# Nanobody design against a KARI Rossmann domain protein

The target is the KARI N-terminal Rossmann domain-containing protein from Methanomicrobium.

Target sequence: MINRDVLSDYFAQNCGGRIAGVIGYGAEGAVCAECLRGAGINAVVGVRPGPSWERASTAGFEVYFISDAVAMSDIVLITHPPAIFEAIFPRFVRPFLRAGQELWFLDSNCLLLLHPDCPRRDEFALPEGVKIRIVGTDDFC

Starting nanobody, numbered sequentially rather than by an antibody scheme: QVQLVETGGGLVQPGGSLRLSCTASGFTLSDYWMTWYRQAPGKQRELVAVILSDDGTTNYTDSVRGRFTISRDNTKNMVYLQMNSLKPEDTAVYYCNVDGSQSWGQGTQVTVSS

In silico complex, binder last:
């Protein structure tokens, strides 16, 4: 995970004027959501009902089901580990992506699932017009 | 009041098997994504396995895929981790958790050594 001050600056430089949907609210998701808010970015949290929902609501974020947060956001920030991302992407994320959105990852290992050689690539194919970025880099993938 | 208790750890030789159990109070486990994490000495806690609510979809980190199986018993409100073909690198404290929770139990120690 990138240092909080560096992360806030990164978000300020790259997210302005757009809605960022933080998918997941574990330790990494909470830091991301806080850094987005600290940078003046409109951040919403996408999680399931339970401890994450309650923690994010108590911290003052607008909280939605994952699919709703994906659909409403300009930037979809995946904060889950690769194995959880693999499990949830086909059902809760991909069907709700649209052209013009950006899909951002904390863990570059999530990109291995999007690789053309992945055995399950039909399940992980992105809609046309969705761009991919790893947090902390200057370029889209 | 939510409590998660891990049991079933122990000392085992390489190639051996263990079954870890997680019991919960204050939760209906089938409503939540349940996870196993592990933490080896000097390392960060890492995800091992997840089981989703609803349809019971499971997934694993690559280092354990094919050797470990997460499962649950909704009638007993329990989650399990079956660990086969254990290797020394599996040595760690194992924790179960609800996905996204910051509340961790004491865990159960697994030691794989000849």
């Amino acid at each position: 995970m990138i240092n909080r001050d560096v992360l806030s600056d990164y978000f300020a430089q790259n997210c302005g004027g757009r809605i960022a949907g933080v998918i997941g609210y574990g330790a990494e998701g909470a830091v991301c959501a806080e850094c987005l808010r600290g940078a003046g970015i409109n951040a919403v949290v996408g999680v399931r009902p339970g401890p994450s929902w309650e923690r994010a609501s108590t911290a003052g974020f607008e909280v939605y089901f994952i699919s709703d947060a994906v659909a409403m956001s300009d930037i979809v920030l995946i904060t889950h580990p690769p194995a959880i991302f693999e499990a949830i992407f086909p059902r809760f994320v991909r069907p709700f992506l649209r052209a013009g959105q950006e899909l951002w990852f904390l863990d570059s290992n999530c990109l291995l699932l999007l690789h053309p050689d992945c055995p399950r690539r039909d399940e992980f194919a992105l809609p046309e017009g969705v761009k991919i970025r790893i947090v902390g880099t200057d370029d889209f993938c | 009041q939510v409590q998660l208790v891990e049991t079933g750890g122990g000392l085992v030789q390489p190639g051996g098997s263990l079954r870890l159990s997680c019991t919960a109070s204050g939760f209906t486990l089938s409503d939540y994504w349940m996870t196993w994490y592990r933490q080896a000495p000097g390392k960060q806690r890492e995800l091992v396995a997840v089981i989703l609510s609803d349809d019971g979809t499971t997934n694993y980190t690559d280092s354990v895929r094919g050797r470990f199986t997460i499962s649950r018993d909704n009638t007993k409100n329990m989650v399990y981790l079956q660990m086969n073909s254990l290797k020394p690198e599996d040595t760690a404290v194992y924790y179960c958790n609800v996905d996204g929770s910051q509340s961790w139990g004491q865990g159960t120690q697994v030691t794989v050594s000849s």

All structures and binding outcomes here are computed predictions, not laboratory measurements.

1. The first candidate changes the binder's Y to P at position 32, in CDR1, and N to L at position 59, in CDR2. Y32 rests against target G50 and P51, while N59 hydrogen-bonds to target E86 and the backbone of A83. Provided both mutations are present, the binder's hold is predicted to loosen greatly, so the starting design remains the parent sequence. No reliable pose emerges. Proline may distort CDR1, and a leucine side chain cannot form hydrogen bonds, but either mutation could be responsible.

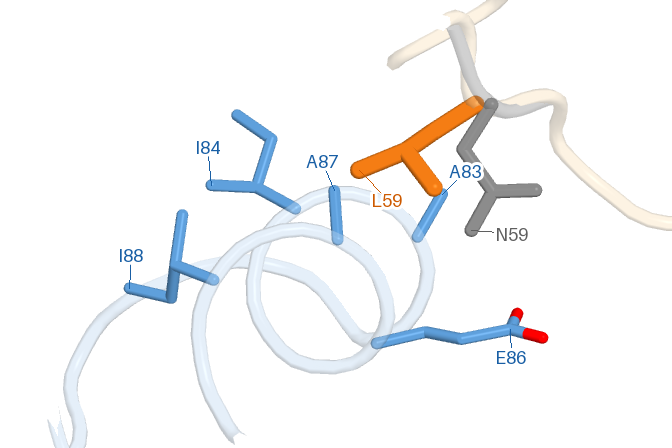
N to L at position 59, overlaid on the parent's pose near target A83, E86 and A87, with the old side chain gray, the new one orange and target residues blue. Only one of the repeated predictions is pictured each time, with dashes for its possible hydrogen bonds; the description keeps to bonds found in a majority of the models.

2. This candidate has Y to T at position 32 and, in CDR3, G to D at position 100. Y32 lies on target G50 and P51, and the G100 backbone hydrogen-bonds to target S52 and R55. With these in place, predicted binding falls, and neither is kept. T32 only grazes target P49, G50 and P51, while D100 trades the backbone bonds for faint contact with target Y25, G26 and H80. Binder V2 reaches target P51, but binder R65 loses its salt bridge to target E86. The lost contacts probably outweigh the gains.

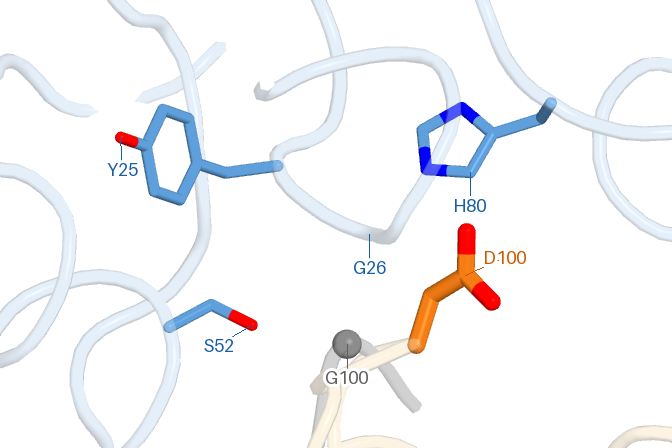
G to D at position 100, with target Y25, G26, S52 and H80.

3. In the parent sequence, G100 bonds through its backbone to target S52 and R55, and Q102 leans on target A27 and R55. G to D at position 100 with Q to E at position 102: essentially no change in predicted binding. The parent sequence stands. D100 again merely brushes the target, whereas E102 keeps the glutamine's contacts, adds target G26 and hydrogen-bonds to the backbone of target A27. A gain at one position may be cancelling a loss at the other.

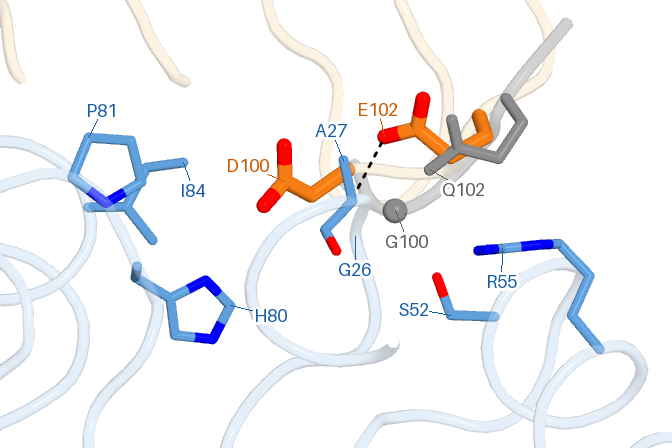
G to D at position 100 and Q to E at position 102, with target G26, A27, S52, R55 and H80.

4. Here S to D at position 101 accompanies Q to E at position 102. S101 sits against target P51, and Q102 against target A27 and R55. With this pair, the binder is expected to bind more avidly, and the candidate becomes the parent sequence. D101 stays on target P51, and E102 again adds target G26 and the bond to the A27 backbone. A carboxylate is a good partner for an exposed backbone NH near the start of a helix, which could explain the gain, although the two mutations are not separated.

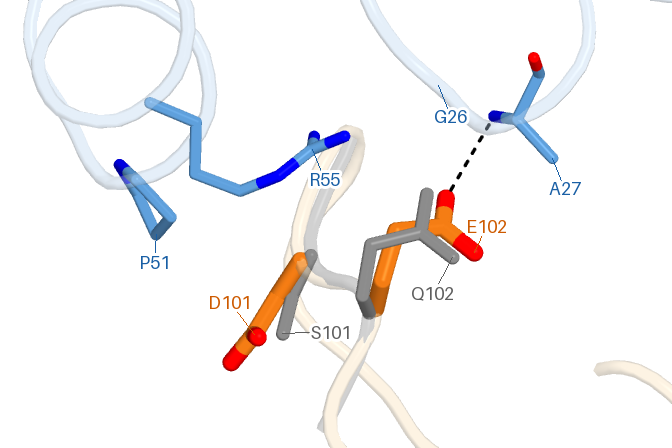
S to D at position 101 and Q to E at position 102, with target G26, A27, P51 and R55.

5. Next come T to Y at position 57, in CDR2, and G to D at position 100. T57 hardly reaches target A87, and the G100 backbone bonds to target R55. With these introduced, computed affinity falls, and both are dropped. Y57 lies against target A87 and R91, but binder D54 loses its salt bridge to that arginine, and binder L52 shifts from target I88 to R91. D100 remains loosely engaged. Binder D31 and D99 gain polar contacts with target R48, apparently too little to compensate.

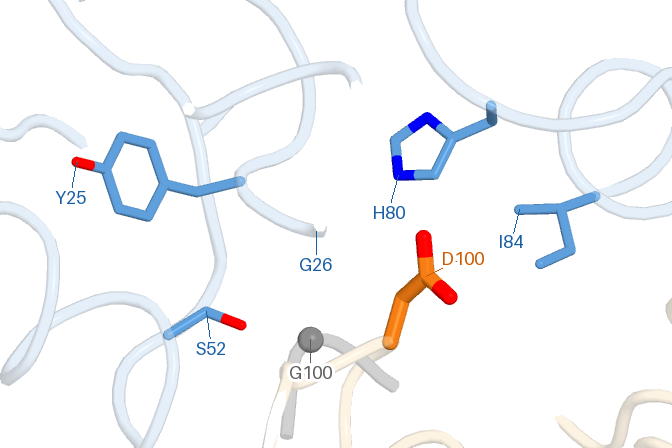
G to D at position 100, with target Y25, G26, S52, H80 and I84.

6. We now look at T to Y at position 57 with E to I at position 102. T57 skims target A87, while E102 contacts target G26, A27 and R55 and bonds to the A27 backbone. The predicted call is reduced binding, so the parent sequence is unchanged. I102 touches the same residues but has no side-chain oxygen for the hydrogen bond. Y57 again meets target A87 and R91, and binder D54 again loses its bridge to R91. That repetition suggests the tyrosine disturbs the CDR2 contacts, though the missing bond at position 102 may also count.

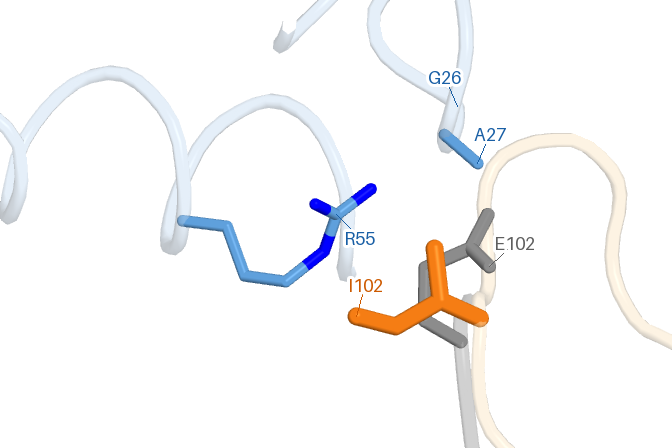
E to I at position 102, with target G26, A27 and R55.

7. This candidate combines D to M at position 99 with G to D at position 100. D99 makes only glancing contact with target H80 and I84, and G100 offers its backbone bond to target R55. Provided both mutations are present, the modelled hold on the target tightens, and this becomes the parent sequence. M99 settles against target H80 and I84. D100 now fits against target G24 and Y25, hydrogen-bonds to H80 and keeps the backbone bond to R55. The gain comes even though binder Y32 eases off target P51 and binder D54 lets go of target R91. Methionine probably suits this partly nonpolar surface, and removing the neighbouring negative charge may let D100 seat as it does not beside D99.

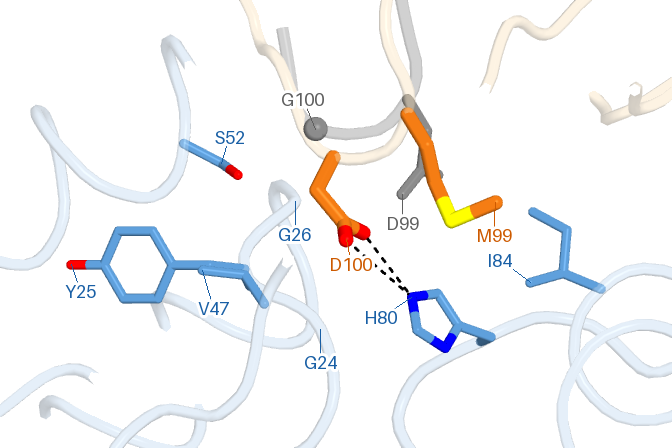
D to M at position 99 and G to D at position 100, with target G24, Y25, H80 and I84.

8. The mutations here are F to Y at position 27, in CDR1, and N to L at position 59. F27 has no persistent target contact, while N59 touches target A83 and bonds to its backbone and to E86. With both in place, predicted binding stays about level, and neither is adopted. Y27 reaches target P51, and L59 replaces the hydrogen bonds with packing against target E86 and A87. Binder W33 shifts from target I66 toward A87 and R91. New packing may offset the lost bonds, and leucine's tolerance here points suspicion at the proline in candidate 1.

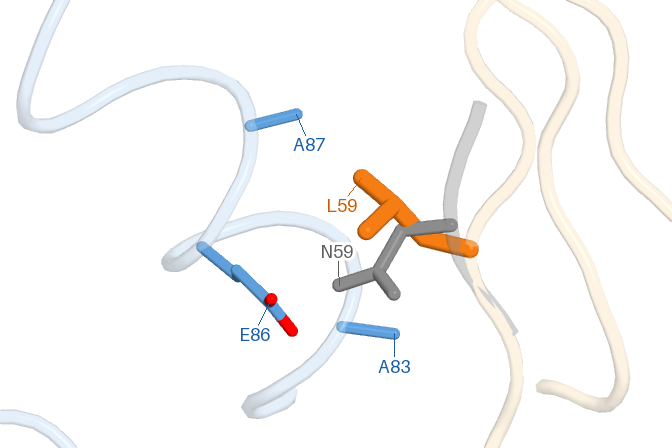
N to L at position 59, with target A83, E86 and A87.

9. Binder D55, in CDR2, forms a salt bridge with target R91, and binder D100 lies against target G24 and Y25 while bonding to H80 and R55. D to Q at position 55 with D to Y at position 100: a far worse predicted binder, which is set aside. The complex cannot be placed with confidence. Glutamine gives up the charge pairing, and tyrosine may be too bulky for the aspartate's site, but their shares of the loss are unknown.

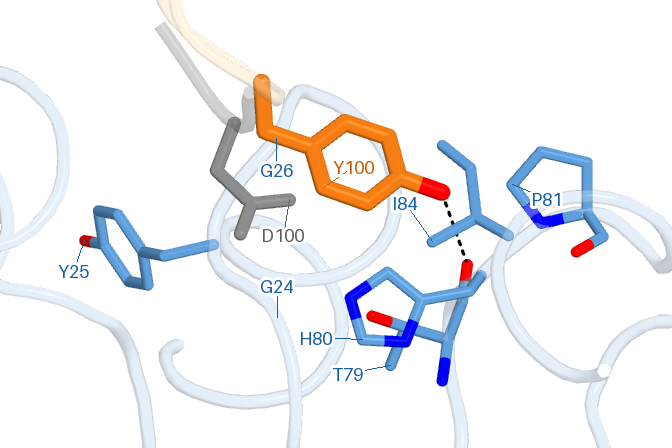
D to Y at position 100, with target G24, Y25, G26 and H80.

10. This candidate takes D to E at position 100 and D to Q at position 101. D100 engages target G24, Y25, R55 and H80, and D101 rests on target P51. With these mutations, the binder is expected to bind far less avidly, and the parent sequence stays. Yet E100 keeps the aspartate's contacts and adds hydrogen bonds to target S52 and the Y25 backbone. Q101 only skims target P51 and R55, and binder E102 leaves target G26 and A27 for a salt bridge with R55. Longer side chains may push E102 out of place, but the contacts do not readily explain so large a drop.

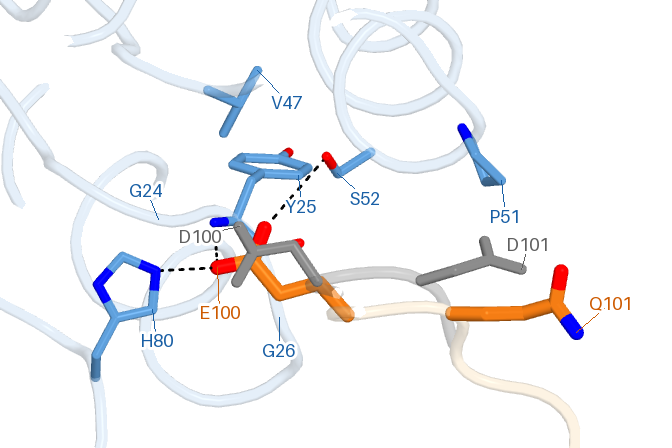
D to E at position 100 and D to Q at position 101, with target G24, Y25, P51, S52 and H80.

11. Now D to N at position 55 is paired with D to R at position 100. D55 bridges to target R91, and D100 sits by target G24 and Y25, bonded to H80 and R55. With these introduced, computed affinity falls sharply, and neither is retained. There is no trustworthy pose to inspect. Both mutations remove an acid near a target arginine, and R100 adds bulk and positive charge, so a mismatch of charge and size is plausible.

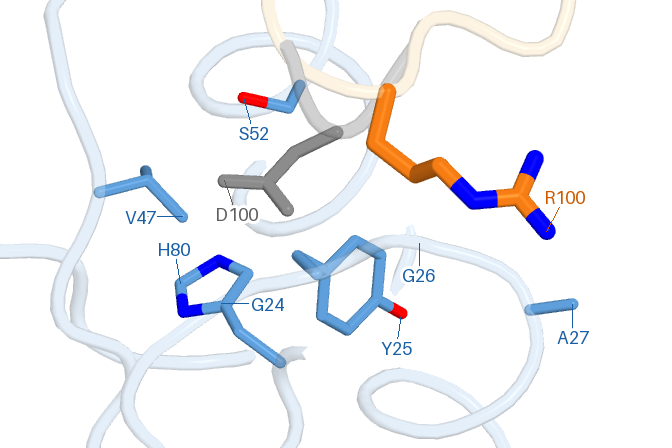
D to R at position 100, overlaid on the parent's pose near target G24, Y25, S52 and H80.

12. We turn to D to Q at position 31 and W to Y at position 33, both in CDR1. D31 just brushes target R48, whereas W33 nestles among target R48, I66, I88 and F92. The predicted call is greatly reduced binding, and the parent sequence is kept. The candidate has no dependable bound structure. Tyrosine's smaller, more polar ring probably covers this largely hydrophobic patch less well than tryptophan does, although a contribution from position 31 cannot be excluded.

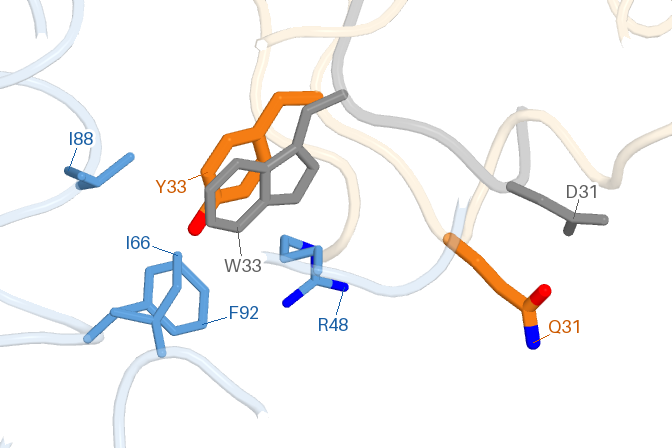
D to Q at position 31 and W to Y at position 33, with target R48, I66, I88 and F92.

13. Two starting residues return through D to G at position 100 and D to S at position 101. D100 contacts target G24, Y25, R55 and H80, and D101 contacts target P51. Provided both reversions are present, the predicted hold loosens greatly, so the aspartates stay. G100 retains only the backbone bond to target R55, while S101 still meets target P51. Binder E102 loses target G26 and its bond to the A27 backbone, though some starting contacts reappear elsewhere. The removed side chains may therefore both engage the target and help position the rest of CDR3.

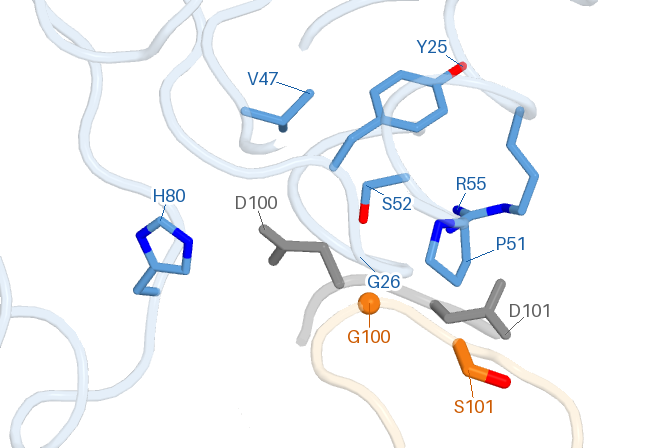
D to G at position 100 and D to S at position 101, with target Y25, G26, P51, R55 and H80.

14. This candidate carries Y to F at position 32 and D to S at position 101. Y32 now only grazes target P49, G50 and P51, while D101 lies on P51. With these in place, predicted binding stays about level, and the parent sequence is unchanged. F32 is as peripheral as the tyrosine, and S101 lightly touches target P51 and R55. Unless the effects cancel, neither the hydroxyl at 32 nor the charge at 101 matters much, which suggests that candidate 13 suffers mainly from losing D100.

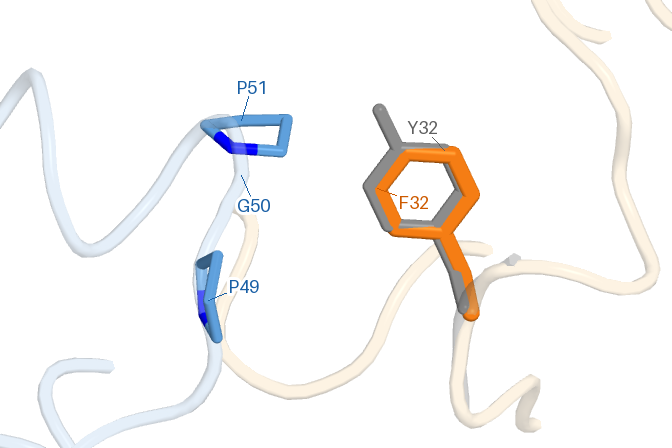
Y to F at position 32, with target P49, G50 and P51.

15. In CDR2, V to R at position 50 joins L to D at position 52. V50 rests against target I84, and L52 against target A87. Together, the mutations give a far worse predicted binder and are not kept. The nanobody adopts a different pose, in which neither new residue makes lasting contact with the target. Burying charged groups against this nonpolar helix face is probably too costly.

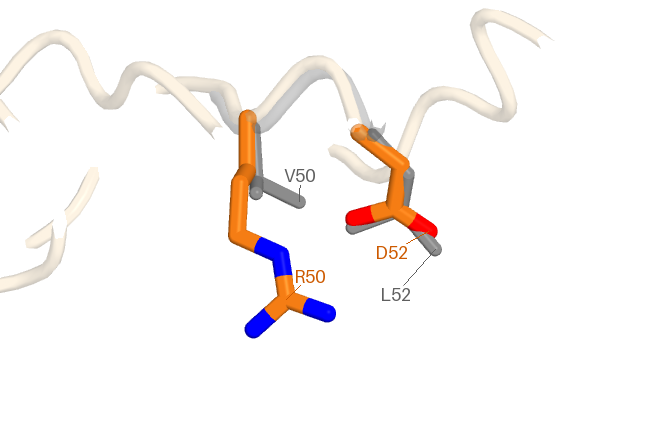
V to R at position 50 and L to D at position 52, with the parent binder overlaid on the new pose and no target residue near enough to draw.

The best design is candidate 7, predicted to bind far better than the start and modelled with a confident interface. It carries D to M at position 99, G to D at position 100, S to D at position 101 and Q to E at position 102.

Final sequence: QVQLVETGGGLVQPGGSLRLSCTASGFTLSDYWMTWYRQAPGKQRELVAVILSDDGTTNYTDSVRGRFTISRDNTKNMVYLQMNSLKPEDTAVYYCNVMDDESWGQGTQVTVSS

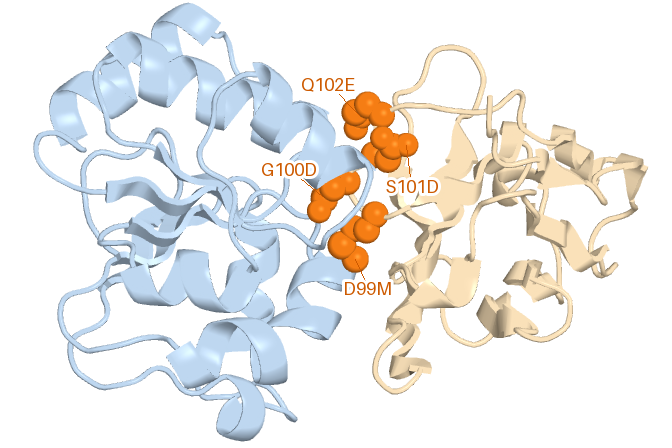
The final complex, with the target pale blue, the binder pale orange and the side chains that differ from the start as orange spheres.

The predictions favor a binder with a hydrophobic centre and acidic groups around it. Binder W33 covers target R48, I66, I88 and F92, while binder L47, V50 and L52 cover the stretch from target P81 to A87. At the edge, binder S53 and D54 engage target R48, binder D55 pairs with target R91, and binder N59 bonds to target A83 and E86. In CDR3, the favored combination is a nonpolar methionine at 99 against target H80 and I84, a short aspartate at 100 bonding to target H80, and a glutamate at 102 reaching the backbone of target A27. That aspartate seats well only in candidates that also have M99. There appears to be some latitude for phenylalanine at binder position 32, leucine at 59 and serine at 101.

Because the mutations come in pairs, what to avoid is partly inference. The predictions disfavor binders that put charges at 50 and 52, shrink W33, neutralize D55, or place proline at 32, tyrosine at 57 or isoleucine at 102. Once M99 is present, they also disfavor every tested candidate that replaces D100, whether with glycine, tyrosine, arginine or even glutamate.